The target is a DUF6950 domain-containing protein from Gammaproteobacteria.

Target sequence: MKRKNDWPTELANFLLKTRKTPFKWGENDCCLFAANAILAMGGKDVAKDVRGHYTTAIGARRIMKSLGAANVVELLTQRLGEPDGKLMRGAIVAVESDGQQVAGVFYHKPWALTVNDGLQGMPHESVIASWSLS

Starting nanobody, numbered sequentially like the target: QVKLEESGGGLVQAGGSLRLSCAASGSTETLDGMGWFRQAPGKEREFVADIDLGDGATYYADSVKGRFTIYRDNYKNTVYLQMNSLKPEDTAVYYCNAVDIERDQAYWGQGTQVTVSS

Predicted structure:
């Protein structure tokens, strides 16, 4: 994946901005957070076809089902290729929290955008798949 | 709640070396990253180098790669930028930056002038 010359700074700025950005299905949500991190680092929009095409949790689930993905790991695999298990700054992660899979990005620790609690740092052991994209 | 103090700037001839220091004080234990930016007169502030305070991974702008080295002390309170083979285009005010994502904070130092004469 191609990244900006200053991608670590852009990733950090994205994470700080996400703390301040209201959660909004179809724009800034737990499904798009990883795609938005990739964009911030200078990659392509891996969620371009779905961005802005749903406004609810139910809508998001319908889109994932229509793409043939049973879970976040399958969806990320379709978009990013096979996970490589490498956990390093800028890696996309799938984390498990309370029996549910959530997409995130690694910077010092895994970060995920949650519906109720916003951007949360997650334990390293919660990572079930990772994509270094290096 | 974190203060950053840069030092080590000055005047140096092209081809010379300088080492910048950034001392962090205050609530530094949750910092995620530290790094350096620079701003030349009439230009936008640009990224130079950073270091991940978790695993020590470093990253450099293409313009300084191979010439500059960022590293930290054992206590993670001070970050250094070793600048070798300096060029006139490296002339700028160099700013230390630190990021604390958990606390939603980015910190900046006051800057230290580096001037490289031909």
């Amino acid at each position: 994946m191609k990244r900006k010359n200053d991608w670590p700074t852009e990733l950090a700025n994205f994470l700080l901005k996400t703390r301040k950005t209201p959660f909004k299905w179809g724009e800034n949500d737990c499904c798009l957070f990883a795609a938005n991190a990739i964009l911030a680092m200078g990659g392509k929009d891996v969620a371009k076809d779905v961005r802005g095409h749903y406004t609810t949790a139910i809508g998001a689930r319908r889109i994932m089902k229509s793409l043939g993905a049973a879970n976040v790991v399958e969806l990320l695999t379709q978009r990013l290729g096979e996970p490589d298990g490498k956990l390093m700054r800028g890696a996309i992660v799938a984390v498990e929290s309370d029996g549910q899979q959530v997409a995130g990005v690694f910077y010092h620790k895994p970060w995920a955008l949650t519906v109720n609690d916003g951007l949360q740092g997650m334990p390293h052991e919660s990572v079930i798949a990772s994509w270094s994209l290096s | 709640q974190v203060k950053l103090e840069e030092s080590g700037g000055g005047l140096v001839q092209a081809g010379g070396s300088l080492r910048l220091s950034c001392a962090a004080s205050g609530s530094t234990e949750t910092l995620d990253g530290m790094g350096w930016f620079r701003q030349a007169p009439g230009k936008e502030r640009e990224f130079v180098a950073d270091i991940d305070l978790g695993d020590g991974a470093t990253y450099y702008a293409d313009s300084v790669k191979g010439r500059f080295t960022i590293y930290r002390d054992n206590y993670k309170n001070t970050v250094y930028l070793q600048m070798n083979s300096l060029k006139p285009e490296d002339t700028a005010v160099y700013y230390c930056n630190a990021v604390d994502i958990e606390r939603d904070q980015a910190y900046w130092g006051q800057g230290t002038q580096v001037t490289v004469s031909s």

All structures and binding effects here are computed, and however plausible, none has been measured.

Trial 1 makes two swaps in the starting nanobody, our reference: I51L in CDR2 and I101Y in CDR3. I51 only grazes the target's R89, while I101 rests against target L15, Y107 and W111 and hydrogen-bonds to R19 through its backbone. The variant is predicted to bind worse and is dropped. It has no reliable docked structure. Tyrosine may be too bulky for the isoleucine's place, but either swap could be responsible.

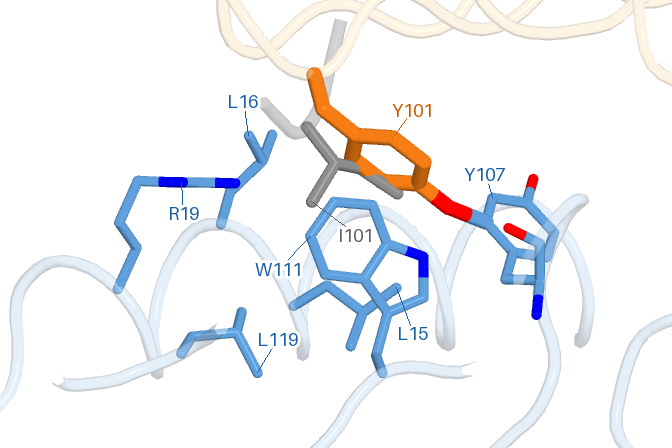
I101Y near target L15, R19, Y107 and W111, with the old side chain gray, the new one orange and target residues blue. Each close-up shows one of several predicted models, with close polar atoms joined by dashes; the text follows the consensus of the predictions, so the two can differ.

Trial 2 swaps D50E and D52I in CDR2. D50 forms a salt bridge with the target's R89, and D52 lies against the same arginine. Together the swaps weaken predicted affinity, and the binder's placement becomes uncertain. Lengthening one acid and removing the other plausibly spoils the fit around this positive charge.

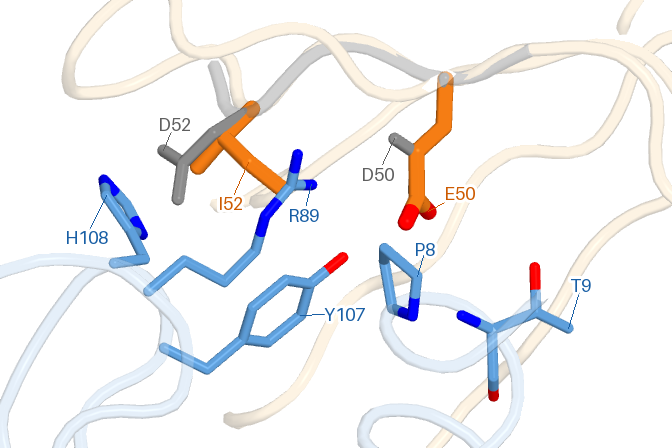
D50E and D52I, overlaid on the reference pose, near target R89, Y107 and H108.

Trial 3 combines G33N in CDR1 with D104A in CDR3. G33 hardly reaches the target's Y107, and D104 leans on R19 and K20 in a target helix. With both in place, predicted binding rises sharply, and this becomes the reference. N33 lies against Y107 and hydrogen-bonds to it, A104 keeps the aspartate's contacts, and framework F47 leaves target D6. Asparagine may fill a gap, and alanine may spare the cost of burying an acid that made no salt bridge. We cannot divide the credit.

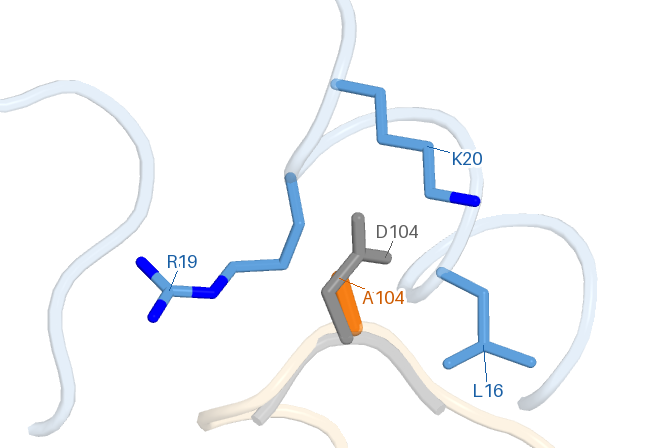
D104A beside target L16, R19 and K20.

Trial 4 tries A104K and A106P in CDR3. A104 sits against the target's R19 and K20, and A106 just brushes its L16. This variant is dropped, as it is predicted to bind far worse. No dependable pose emerges. Lysine would bring positive charge to an already positive patch, and proline could distort the loop's backbone.

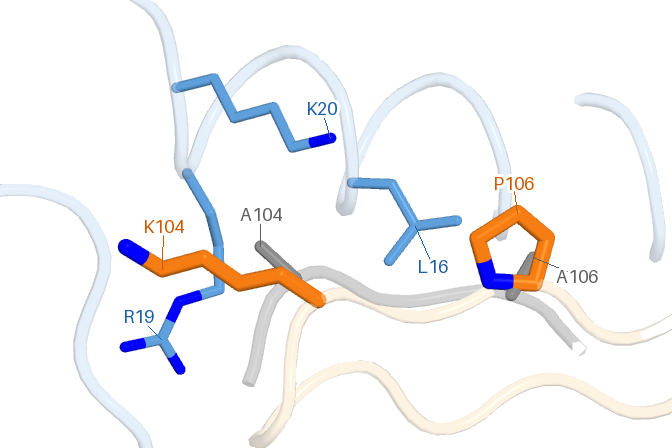
A104K and A106P near target L16, R19 and K20.

Trial 5 swaps G54L and A57S in CDR2. The backbone of G54 hydrogen-bonds to the target's H108, while A57 is at the fringe of R89. The pair lowers predicted affinity. L54 touches H108 without the hydrogen bond, and S57 finds no lasting partner. Glycine permits backbone angles that leucine resists, which may be what that bond requires.

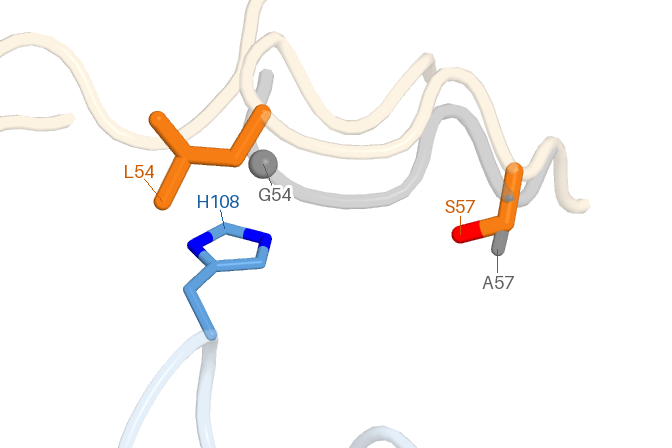
G54L and A57S with target H108.

Trial 6 pairs Y59Q in CDR2 with I101M. Y59 covers the target's W7 and P8, and I101 nestles among its L15, L16, Y107 and W111. With these swaps, computed binding falls. Both new residues keep those partners, and M101 also leans on R19. Elsewhere, the binder loses D32's hydrogen bond to H108, E102's salt bridge to K109 and A104's contact with K20. Touching the same residues may not be enough if the new shapes shift neighbouring contacts.

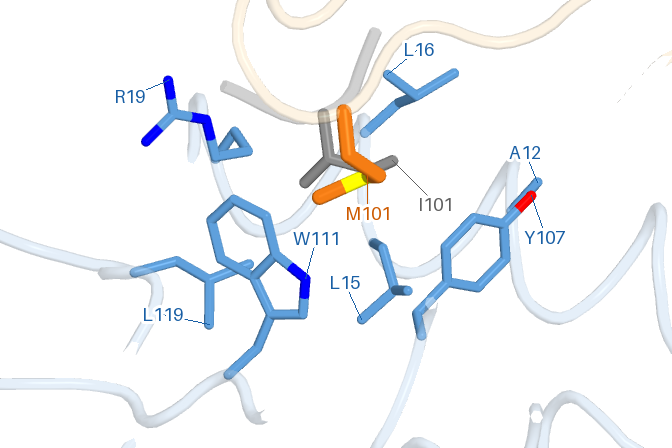
I101M among target L15, L16, R19, Y107 and W111.

Trial 7 is D32Y alone, in CDR1. D32 lies against the target's Y107 and H108 and hydrogen-bonds to the latter. The variant shows no real predicted gain or loss, so the reference stays. Y32 gives up the hydrogen bond but extends to target W111, which binder E102 now touches too. Broader contact with aromatic residues may offset the lost polar bond.

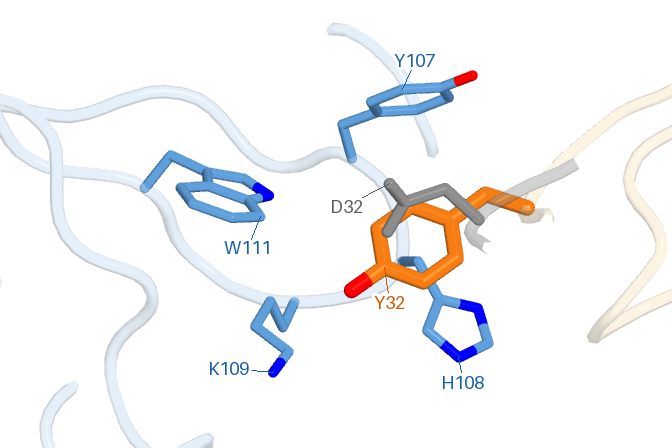
D32Y beside target Y107, H108, K109 and W111.

Trial 8 returns to I101Y, now by itself. The isoleucine occupies the hydrophobic patch formed by target L15, L16, Y107 and W111. The swap greatly weakens predicted affinity, and the complex cannot be modelled with confidence. This time the tyrosine alone is responsible, probably because its rigid ring does not fit a space suited to a compact, branched side chain.

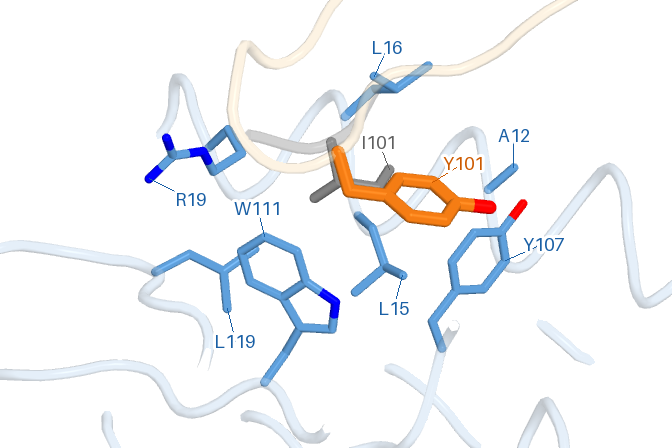
I101Y, overlaid on the reference pose, among target L15, L16, Y107 and W111.

Trial 9 combines Y59S and I101F. Y59 rests on the target's W7 and P8, and I101 on the patch around L15 and W111. With both in place, predicted binding drops steeply, and no convincing pose remains. Phenylalanine may crowd the patch as tyrosine seems to, though shrinking residue 59 to serine could also be costly.

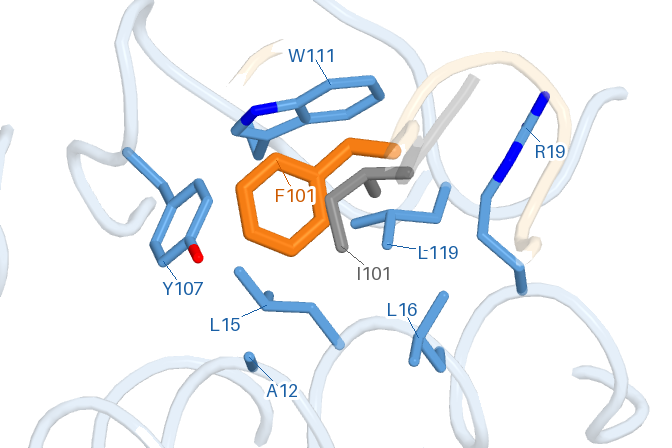
I101F, overlaid on the reference pose, among target L15, L16, Y107 and W111.

Trial 10 introduces D32R and I101R. D32 hydrogen-bonds to the target's H108, and I101 contacts the nearby hydrophobic patch. The double arginine variant is predicted to bind far worse and is discarded. Its docking is unresolved, but the chemistry suggests why it suffers: long, positive side chains arrive near target R19 and K109, one of them in a largely nonpolar site.

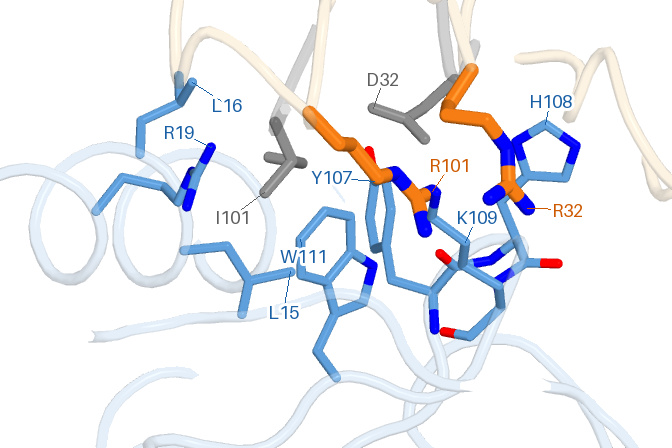
D32R and I101R, overlaid on the reference pose, near target R19, H108, K109 and W111.

Trial 11 tests Y59D, replacing the ring that lies over the target's W7 and P8. The swap reduces predicted affinity. D59 forms a salt bridge with target R89 but leaves W7 and P8, while the binder's D32 loses its hydrogen bond to H108 and E102 its salt bridge to K109. The new charge pair apparently cannot repay these losses.

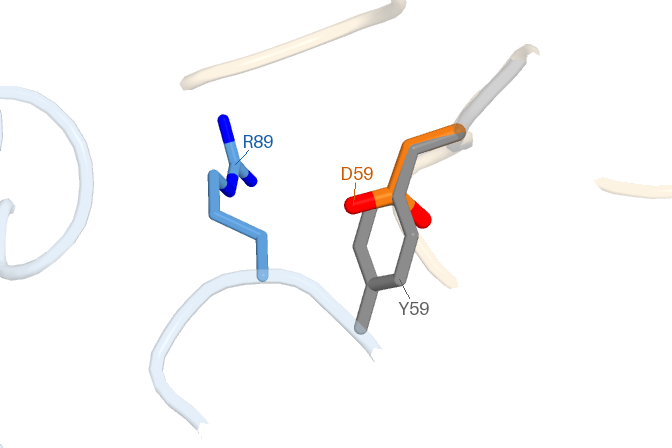
Y59D and target R89, with the earlier binder overlaid on the new pose.

Trial 12 makes the CDR3 swap V99S. The valine contacts A12 and L16 on a target helix. With serine in place, predicted binding stays about level, and the reference is unchanged. S99 only skims those residues and binder I101 loses touch with L16, but Y59 gains a hydrogen bond to the backbone of target N5. The valine's contact may be minor, or compensated elsewhere.

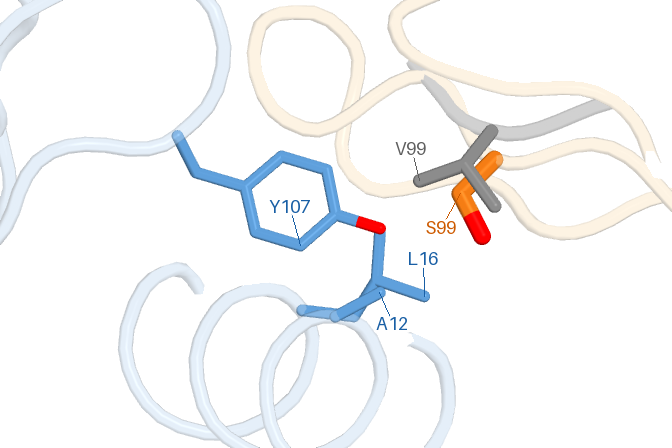
V99S near target A12, L16 and Y107.

Trial 13 is A57E, at a CDR2 position that scarcely reaches the target's R89. The variant is predicted to bind better and becomes the reference. E57 forms a salt bridge with R89, while binder D52 gains contact with H108 and V99 with Y107. Glutamate probably has the length and charge to engage the arginine, and unlike Y59D, it sacrifices no substantial contact.

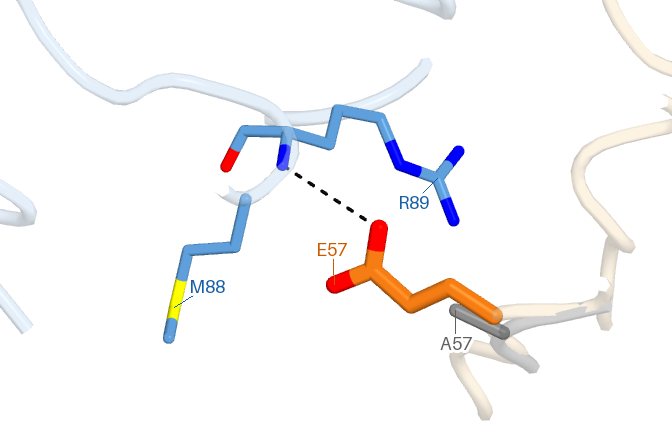
A57E beside target M88 and R89.

Trial 14 joins L53H in CDR2 to E102I in CDR3. L53 grazes the target's H108, and E102 has a salt bridge with K109 and a backbone hydrogen bond to R19. These swaps weaken predicted affinity. H53 makes no persistent contact, while I102 keeps the backbone bond and trades the salt bridge for contact with W111. In CDR1, D32 and N33 no longer lie against target Y107. The lost charge pair or the shifted loop could explain the decline.

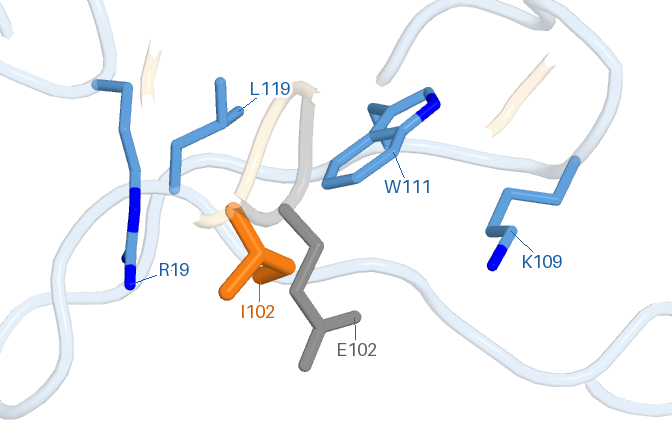
E102I near target R19, K109 and W111.

Trial 15 combines D52N and G54L. D52 now rests against the target's H108, to which G54 makes its backbone hydrogen bond. With both in place, computed binding declines. Both new residues touch H108, but that bond disappears, and binder V99 and I101 lose contact with Y107 and L16, respectively. The echo of trial 5 casts suspicion on G54L, although it is not tested alone.

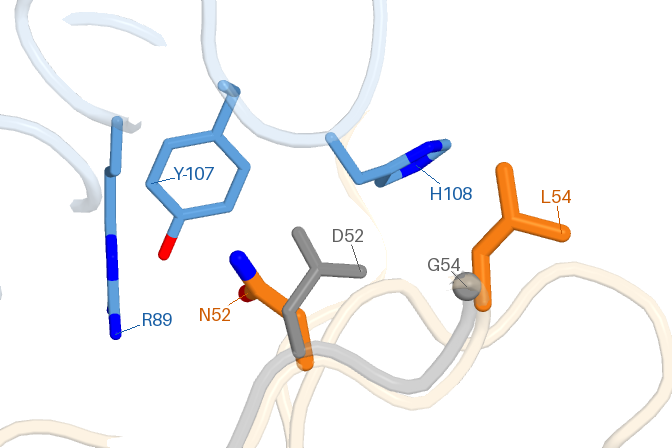
D52N and G54L near target R89, Y107 and H108.

Trial 16 tests D32L, replacing the aspartate that touches target Y107 and hydrogen-bonds to H108. The variant is predicted to bind far worse and is dropped. Like tyrosine earlier, leucine contacts Y107, H108 and W111 without that hydrogen bond, so those contacts do not explain the difference. Here, however, binder N33 and V99 also stop lying against Y107, and Y59 loses a hydrogen bond to target W7. Leucine may unsettle the wider interface, though the reference has also changed since trial 7.

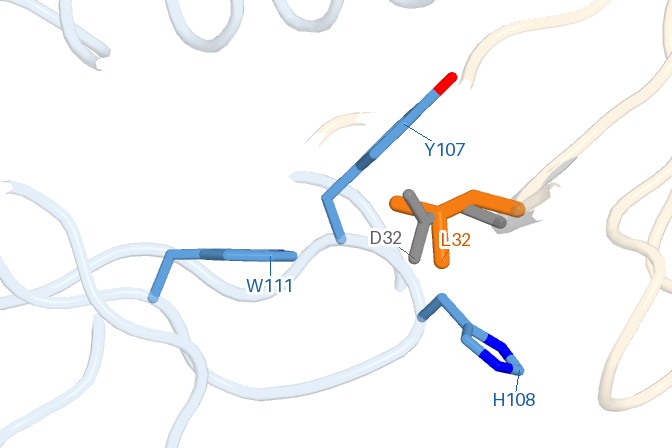
D32L beside target Y107, H108 and W111.

Trial 17 makes the CDR3 swap A106R, where alanine only brushes the target's L16. It improves predicted affinity and is carried forward. R106 lies along L16 and hydrogen-bonds to target N13, although binder N33 and Y59 lose their hydrogen bonds to Y107 and W7. Arginine probably suits this spot because its hydrocarbon stem can cover the leucine while its polar tip reaches the asparagine.

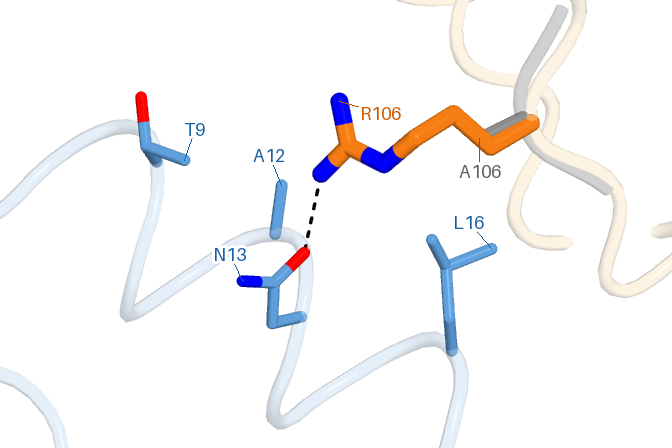
A106R beside target T9, A12, N13 and L16.

The best design carries G33N, A57E, D104A and A106R, and is predicted to bind far better than the start, with a confidently modelled interface.

Final sequence: QVKLEESGGGLVQAGGSLRLSCAASGSTETLDNMGWFRQAPGKEREFVADIDLGDGETYYADSVKGRFTIYRDNYKNTVYLQMNSLKPEDTAVYYCNAVDIERAQRYWGQGTQVTVSS

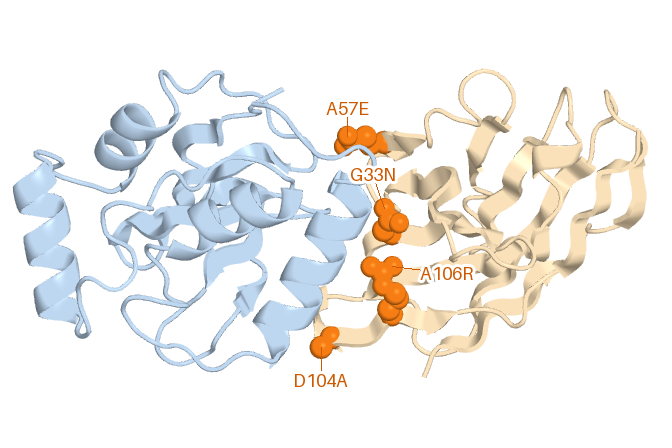
The final complex, with the target pale blue, the binder pale orange and side chains that differ from the start as orange spheres.

For this target, the predictions favor a compact hydrophobic residue, isoleucine, at binder position 101, against target L15, L16, Y107 and W111. They favor tyrosine at 59 over target W7 and P8, and acids at 50 and 57 near R89. In the final model, binder D50 makes the salt bridge and E57 hydrogen-bonds to the arginine's backbone.

Around target Y107 and H108, the favored binder has D32, N33, D52 and G54, with tyrosine tolerated at 32. Along the target helix, it has an acid at 102, finally paired with R19, a small alanine at 104, and arginine at 106 reaching N13 and L16. Position 99 accepts valine or serine. The preferences at 33, 50, 52, 54, 102 and 104 are less certain, since they come from paired swaps.

The predictions argue against aromatic rings at binder position 101, leucine at 32 and aspartate at 59. More tentatively, they disfavor leucine at 54, proline at 106, and positive charge at 32, 101 or 104, near the target's own basic residues.